# Mutations in a nanobody designed against a MarR-type HTH protein

Target, an HTH MarR-type domain-containing protein: MTVDDPTAAQDDQEGPHPTRALDDTVHQRVRLGVLTIAHEADRVDFGFLKEQLAVTDGNLSRHLRVLEDSGLITVEKGYAGRRPRTWVALTREGAHALDAELRALRALVRRLETPRDGT

Starting nanobody (VHH): EVQLLESGGGEVQPGGSLRLSCAASGFTGDSYHMSWYRQAPGKQREWVSTITRKGNTYYAESVKGRFTISRDNAKNTLYLQMSSLRAEDTAVYYCAKPDEAVSIGDADLYDYWGQGTLVTVKP

Predicted complex (target, then binder):
């Protein structure tokens, strides 16, 4: 059975509801934020993520573990000078998952922007 | 050799605007993340804004909505457009480049710094 491409739907208002294509691993405020920022840089410091996403150390660590266990990021421990640092980088699988999530979100936005009373 | 030279600082009234420039040589500015930092007298150097290799922008909460970082690849120049300036923005402003081509992080991760340009916002 062939998998339909959501972007190939004939009419934005007629296809399956776009939320059916959202990924539960990706579709969470903190995890989506991590993936987006890591997509924009090759690797990102834990402290930067914590500040930009306005979360606690524990909350961020929990979400990073979920993403790492799913293979969407890598987490590397290292040092900047003598200070320990934790680095986060996006994997190929993470980039693919983020792209699929963004396509679903774009479809949802387009659905809401079409006037109800038609053209 | 990598060189960074800031300009455009000066004295302004509260609510005013300035545009800072950072002329870069010895590398292409679009090959690395580039950042603005600032240091007020007696304070630690604080991150202000970053533009990534891919052109995405990030801002410290204290400047978000008021400052805009940008880059002109043809001139190899980094900019910081500052508006709605406040007394708290008074500082020496530095542009900076990391020693690792791909890191976004605090000041300890940056090897190359300009000499700075002073911005004074009258109280």

The site comprised helical target residues I37, H39, E40, F48, E51 and Q52, the loop from A41 to D45, and a strand-and-loop region from A80 to W87. Numbering is sequential along each chain and follows no antibody scheme.

In the starting binder, CDR2 lay against target I37, E40 and F48, and its R53 formed a salt bridge with target D42. CDR3 reached target A41, F48 and the region around R85. Both the structures and the effects on binding were computed, not measured. Each variant was compared with the incumbent, the best design up to that point.

## K54A

Predicted binding after K54A in CDR2 was worse than that of the starting design. The lysine had only grazed target H39, and the alanine variant could not be placed reliably on the target, so the contacts did not explain the loss. K54 stayed.

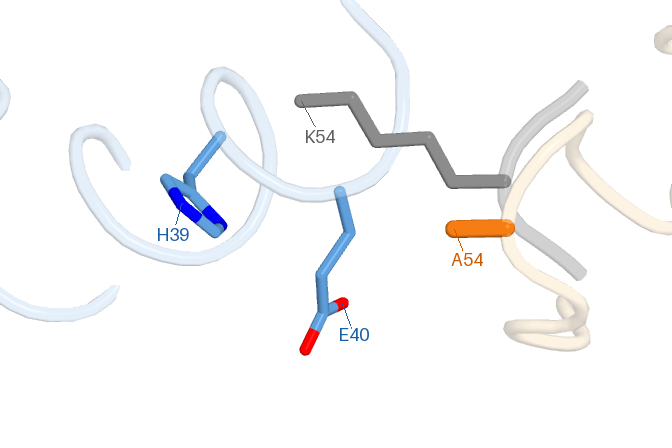
K54A beside target H39 and E40, with the old side chain in gray, the new one in orange and target residues in blue. Each close-up shows one of several predicted models, with close polar atoms joined by dashes; only those that persist from model to model count as bonds in the text.

## Y58S+E100D

The Y58S+E100D variant's modelled grip was looser than before. Y58 in CDR2 had rested on target I37, E40 and F48 and hydrogen-bonded to E40, whereas E100 in CDR3 had no consistent partner. No dependable complex emerged for the variant. Loss of the ring seemed the likelier cause, but the two mutations were not separated here, and neither was kept.

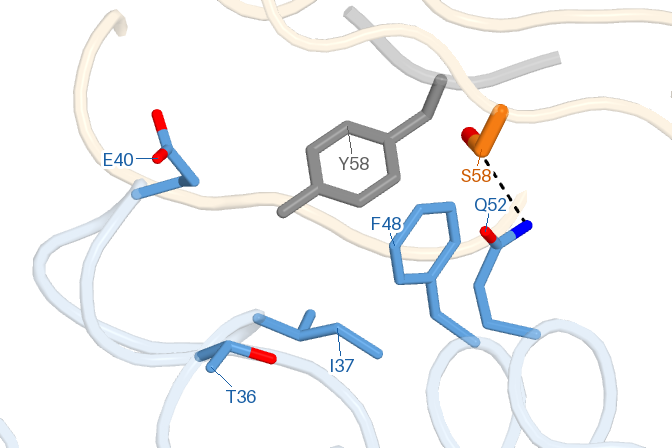
Y58S with target T36, I37, E40, F48 and Q52.

## I104S+D106Q

Introducing I104S+D106Q in CDR3 gave a predicted improvement in binding. I104 had lain against target A41 and F48, while the serine hydrogen-bonded to target D45. At binder position 106, a salt bridge to target R85 became a packing contact. In CDR2, R53 gained a hydrogen bond to the backbone of target E40 and contact with A41, and K54 settled against target H39.

A small hydroxyl side chain plausibly suited the acidic D45, although this variant could not assign the gain to either mutation. The double mutant became the incumbent.

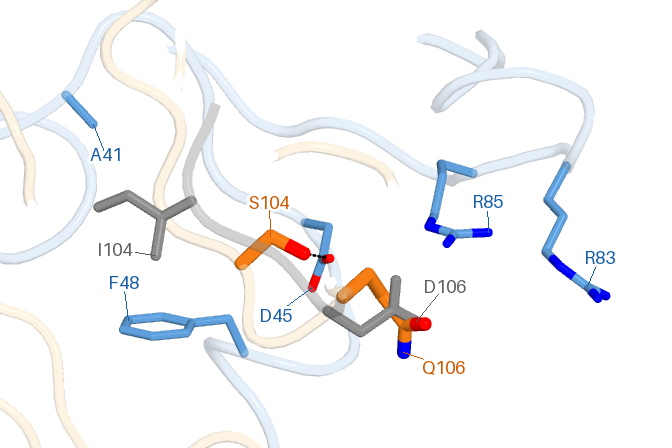
I104S+D106Q with target A41, D45, F48, R83 and R85.

## S103L

After S103L in CDR3, computed binding was far better than the incumbent's. S103 had formed backbone-to-backbone hydrogen bonds with target R43 and D45 and touched V44 and F48. Leucine preserved all of this and also reached target A41, probably filling a hydrophobic recess that serine had left partly empty.

Binder T52 and K54 gained hydrogen bonds to target E40 and H39, respectively, and S104 packed against target D45. Binder H33 and R53 lost contact with A41, and R53 lost its bond to the E40 backbone. S103L was carried forward.

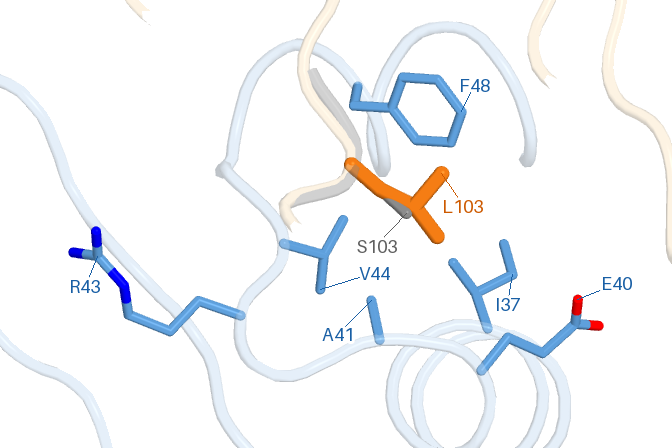
S103L with target I37, E40, A41, R43, V44 and F48.

## Y58S

With Y58S alone, the predicted grip was far looser than before. In the incumbent, this CDR2 tyrosine covered target I37, E40, F48 and Q52 and hydrogen-bonded to E40. The serine variant had no trustworthy binding geometry, which suggested that a short polar side chain could not replace a broad ring on this helical surface. Y58 was retained.

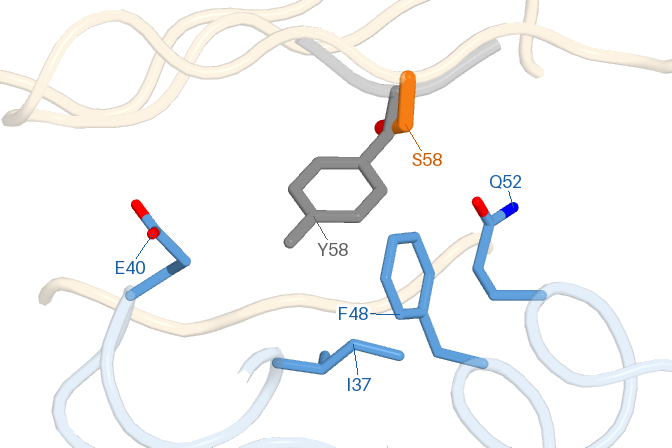
Y58S with target I37, E40, F48 and Q52.

## L103Y

Introducing L103Y brought a large decline in predicted binding. Leucine had fitted against target A41, V44 and F48, while the tyrosine variant could not be positioned with confidence. A long, rigid ring ending in a hydroxyl may have been too bulky and polar for that space. The incumbent stood.

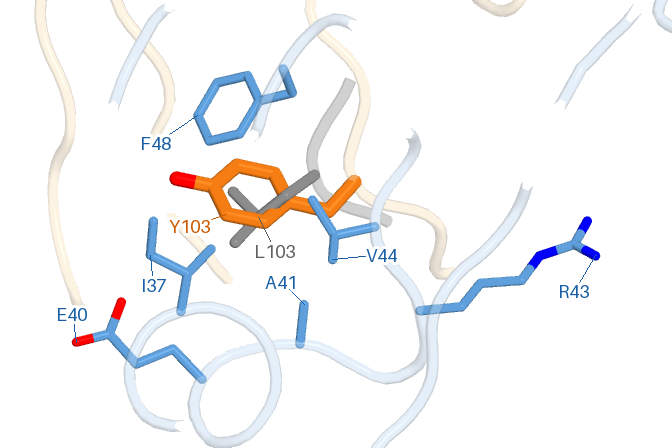
L103Y with target I37, E40, A41, R43, V44 and F48.

## Q106S

Binding after Q106S in CDR3 was predicted to be better than the incumbent's. Glutamine had hydrogen-bonded to target R83 and leaned on R85, whereas serine only brushed A80 and R85. Nearby, binder V102 moved from target W87 to R43, D108 exchanged its salt bridge with target R85 for contact with G81, and L109 gained target A80.

Since serine itself touched so little, the benefit may have come from letting the surrounding loop reseat. This variant became the incumbent.

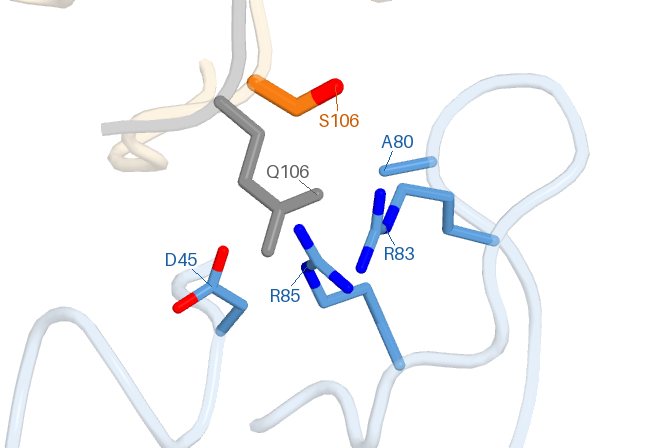
Q106S with target D45, A80, R83 and R85.

## K54R

The K54R variant's computed grip was about as tight as before. Arginine still lay against target H39 but lacked the lysine's hydrogen bond. Together with the alanine result, this suggested that a long or basic side chain mattered more at this CDR2 position than that particular bond. K54 stayed.

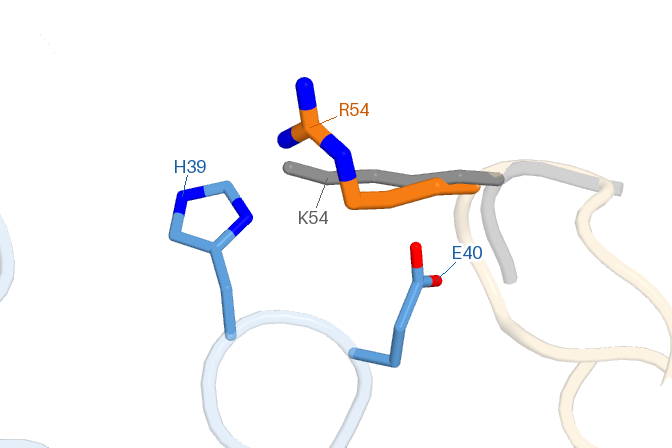
K54R with target H39 and E40.

## G105I

Introducing G105I in CDR3 led to a decline in modelled binding. Glycine had made only glancing contact with target D45 and F48. Isoleucine packed against F48, and binder V102 regained target W87. However, E100 lost its packing against target D42 and R43, and A101 lost a backbone hydrogen bond to D42. A branched residue probably disturbed a loop shape that glycine allowed, and the mutation was dropped.

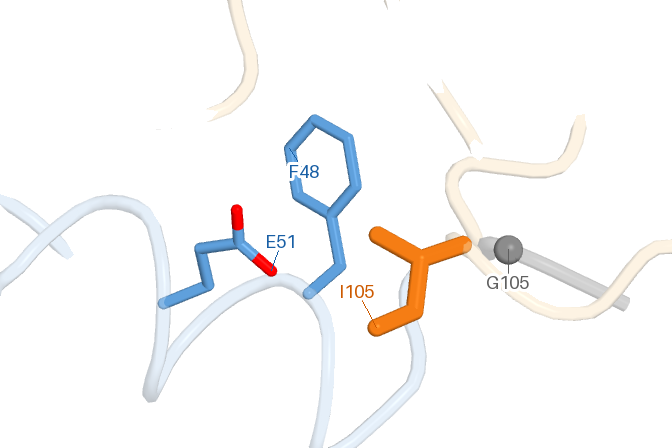
G105I with target F48 and E51.

## L103Q

After L103Q, expected binding was far worse than the incumbent's. Glutamine kept leucine's contacts with target A41, V44 and F48 and the backbone bonds to R43 and D45. Only the hydrogen bond from binder T52 to target E40 disappeared. The large penalty therefore pointed to chemistry, most likely the cost of burying a polar amide among nonpolar side chains. L103 was retained.

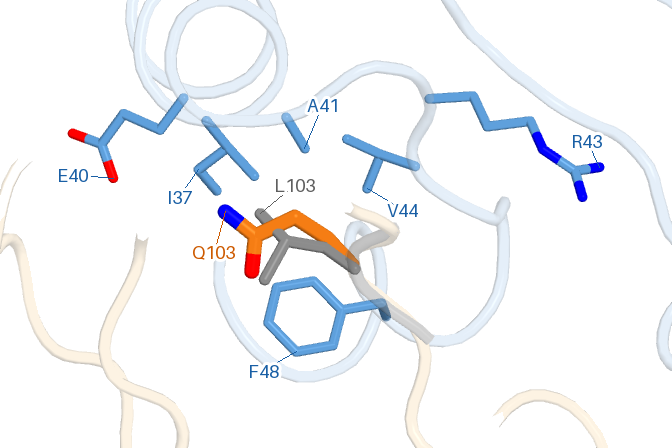
L103Q with target I37, E40, A41, R43, V44 and F48.

## Y58F

The Y58F variant's predicted grip was not appreciably tighter or looser than before. Phenylalanine covered target I37, E40, F48 and Q52 as tyrosine had, without the hydrogen bond to E40, and binder E100 lost its packing against target D42. Set beside Y58S, this implied that the ring did the work and the hydroxyl was dispensable. The incumbent kept its tyrosine.

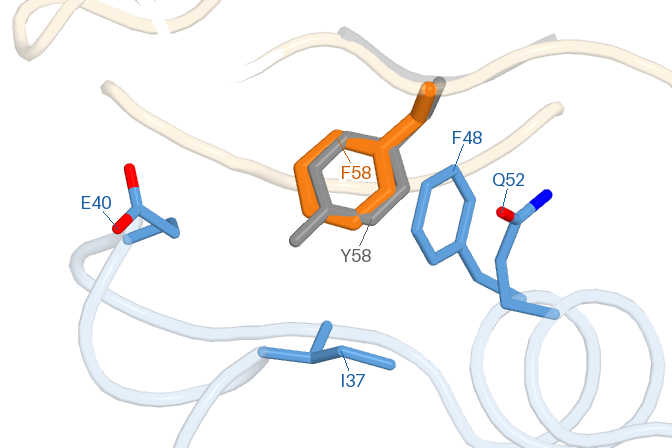
Y58F with target I37, E40, F48 and Q52.

## L103A

Introducing L103A produced a steep decline in computed binding. Alanine held the backbone bonds to target R43 and D45 and still touched F48, but no longer reached A41 or V44. Binder T52 lost its bond to target E40, and E100 its packing against D42 and R43, while binder S106 gained a hydrogen bond to target R85. Backbone pairing was apparently insufficient without a side chain to fill the recess. The mutation was discarded.

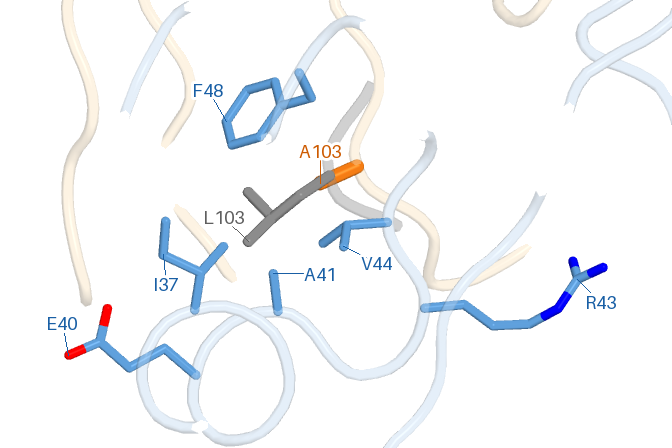
L103A with target I37, E40, A41, R43, V44 and F48.

## S104R

Modelled binding after S104R was far worse than that of the incumbent. Arginine still lay against target D45 and W87, but lost serine's hydrogen bond to D45 and brought a positive charge close to target R85. Binder E100 withdrew from target D42 and R43, and S106 gained a bond to R85. Bulk, repulsion and the missing hydrogen bond could all have contributed. S104 stayed.

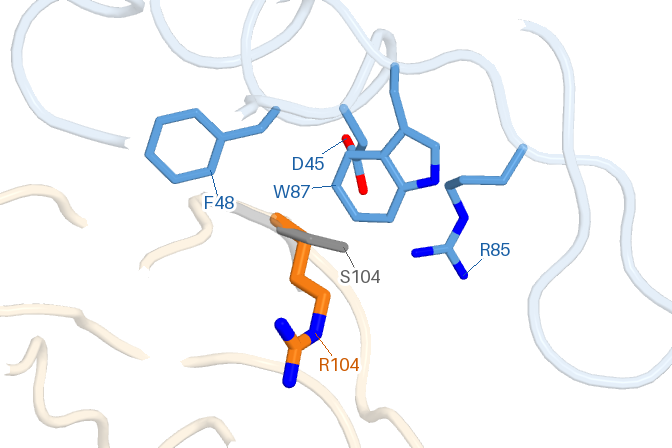
S104R with target D45, F48, R85 and W87.

## L103F+S106D

The L103F+S106D variant's expected grip was looser than before. Phenylalanine kept leucine's contacts and added target I37 and E40, while aspartate formed a salt bridge with target R85. Elsewhere, binder K54 lost its bond to target H39, Y58 its packing against E40, and D108 its contact with G81. The larger ring may have crowded CDR2, but neither mutation was tested alone. Both were dropped despite their added contacts.

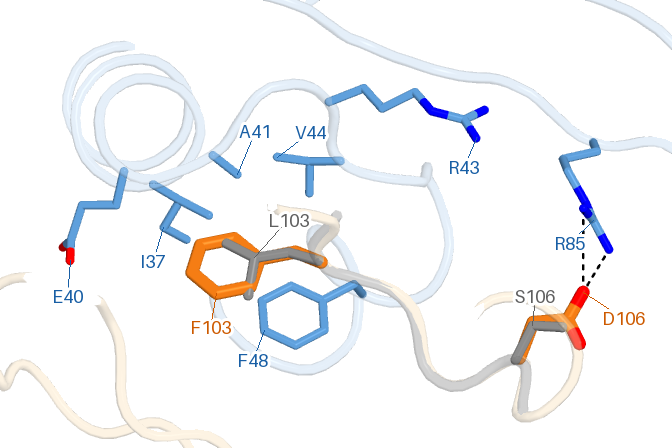
L103F+S106D with target I37, E40, A41, R43, V44, F48 and R85.

## L109E

Introducing L109E in CDR3 gave no clear shift in predicted binding. Glutamate maintained leucine's contacts with target A80 and W87 and added a salt bridge to R43. The cost of partly removing water from the charge may have offset the new pairing. The incumbent was unchanged.

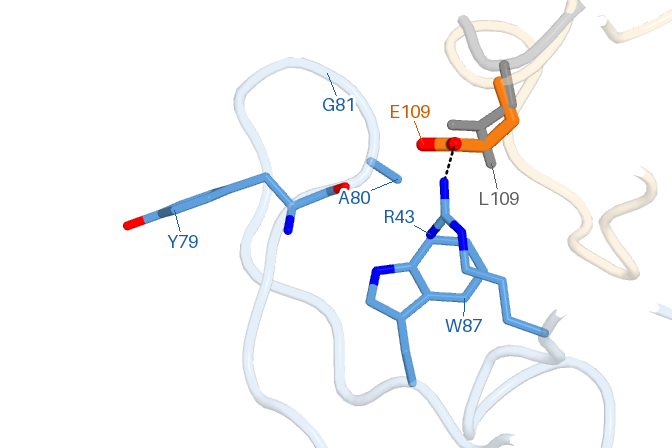
L109E with target R43, Y79, A80, G81 and W87.

## S104I

After S104I, which restored the starting residue, predicted binding was far worse than the incumbent's. Isoleucine touched target W87 but lost both the packing and the hydrogen bond with D45, and binder E100 moved away from target D42. As with arginine, the result suggested that this position needed a small residue able to bond to D45, at least alongside L103. S104 was retained.

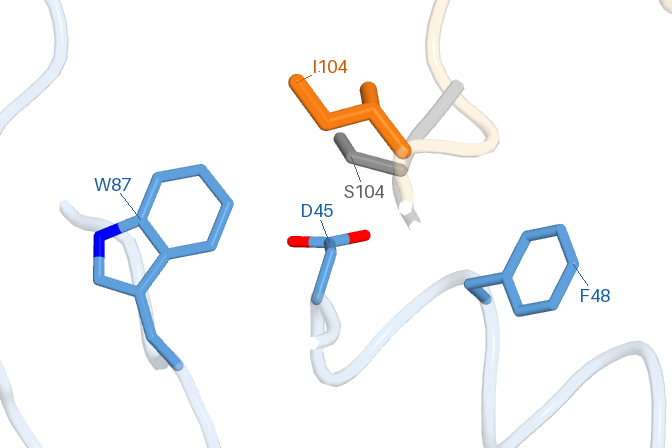
S104I with target D45, F48 and W87.

## S103L+I104S+D106S

The best design overall carried S103L+I104S+D106S, with position 106 having passed through glutamine. It was predicted to bind far better than the starting nanobody, and its interface was modelled with confidence.

Final nanobody: EVQLLESGGGEVQPGGSLRLSCAASGFTGDSYHMSWYRQAPGKQREWVSTITRKGNTYYAESVKGRFTISRDNAKNTLYLQMSSLRAEDTAVYYCAKPDEAVLSGSADLYDYWGQGTLVTVKP

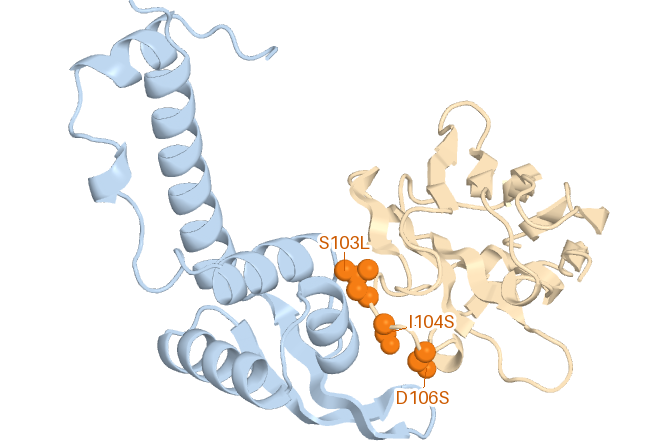
The whole final complex, with the target in pale blue, the binder in pale orange and side chains that differ from the start as orange spheres.

## What the target wanted from a binder

The predictions favored an interface carried by binder positions 58, 103 and 104. Position 103 needed a medium-sized hydrophobic side chain against target A41, V44 and F48, with its backbone paired to R43 and D45, and leucine was the best tried. Position 104 favored a small hydrogen-bonding serine facing target D45. Position 58 needed an aromatic ring, tyrosine or phenylalanine, across target I37, E40, F48 and Q52.

Around this core, the predictions favored lysine or arginine at binder position 54, glycine at 105 and serine over glutamine at 106, while 109 accepted leucine or glutamate. They argued against small or polar residues at 103, including tyrosine, against bulk at 104 or 105, and against shortening 54 or 58. Added salt bridges at the edge of the site did not come with better predicted binding.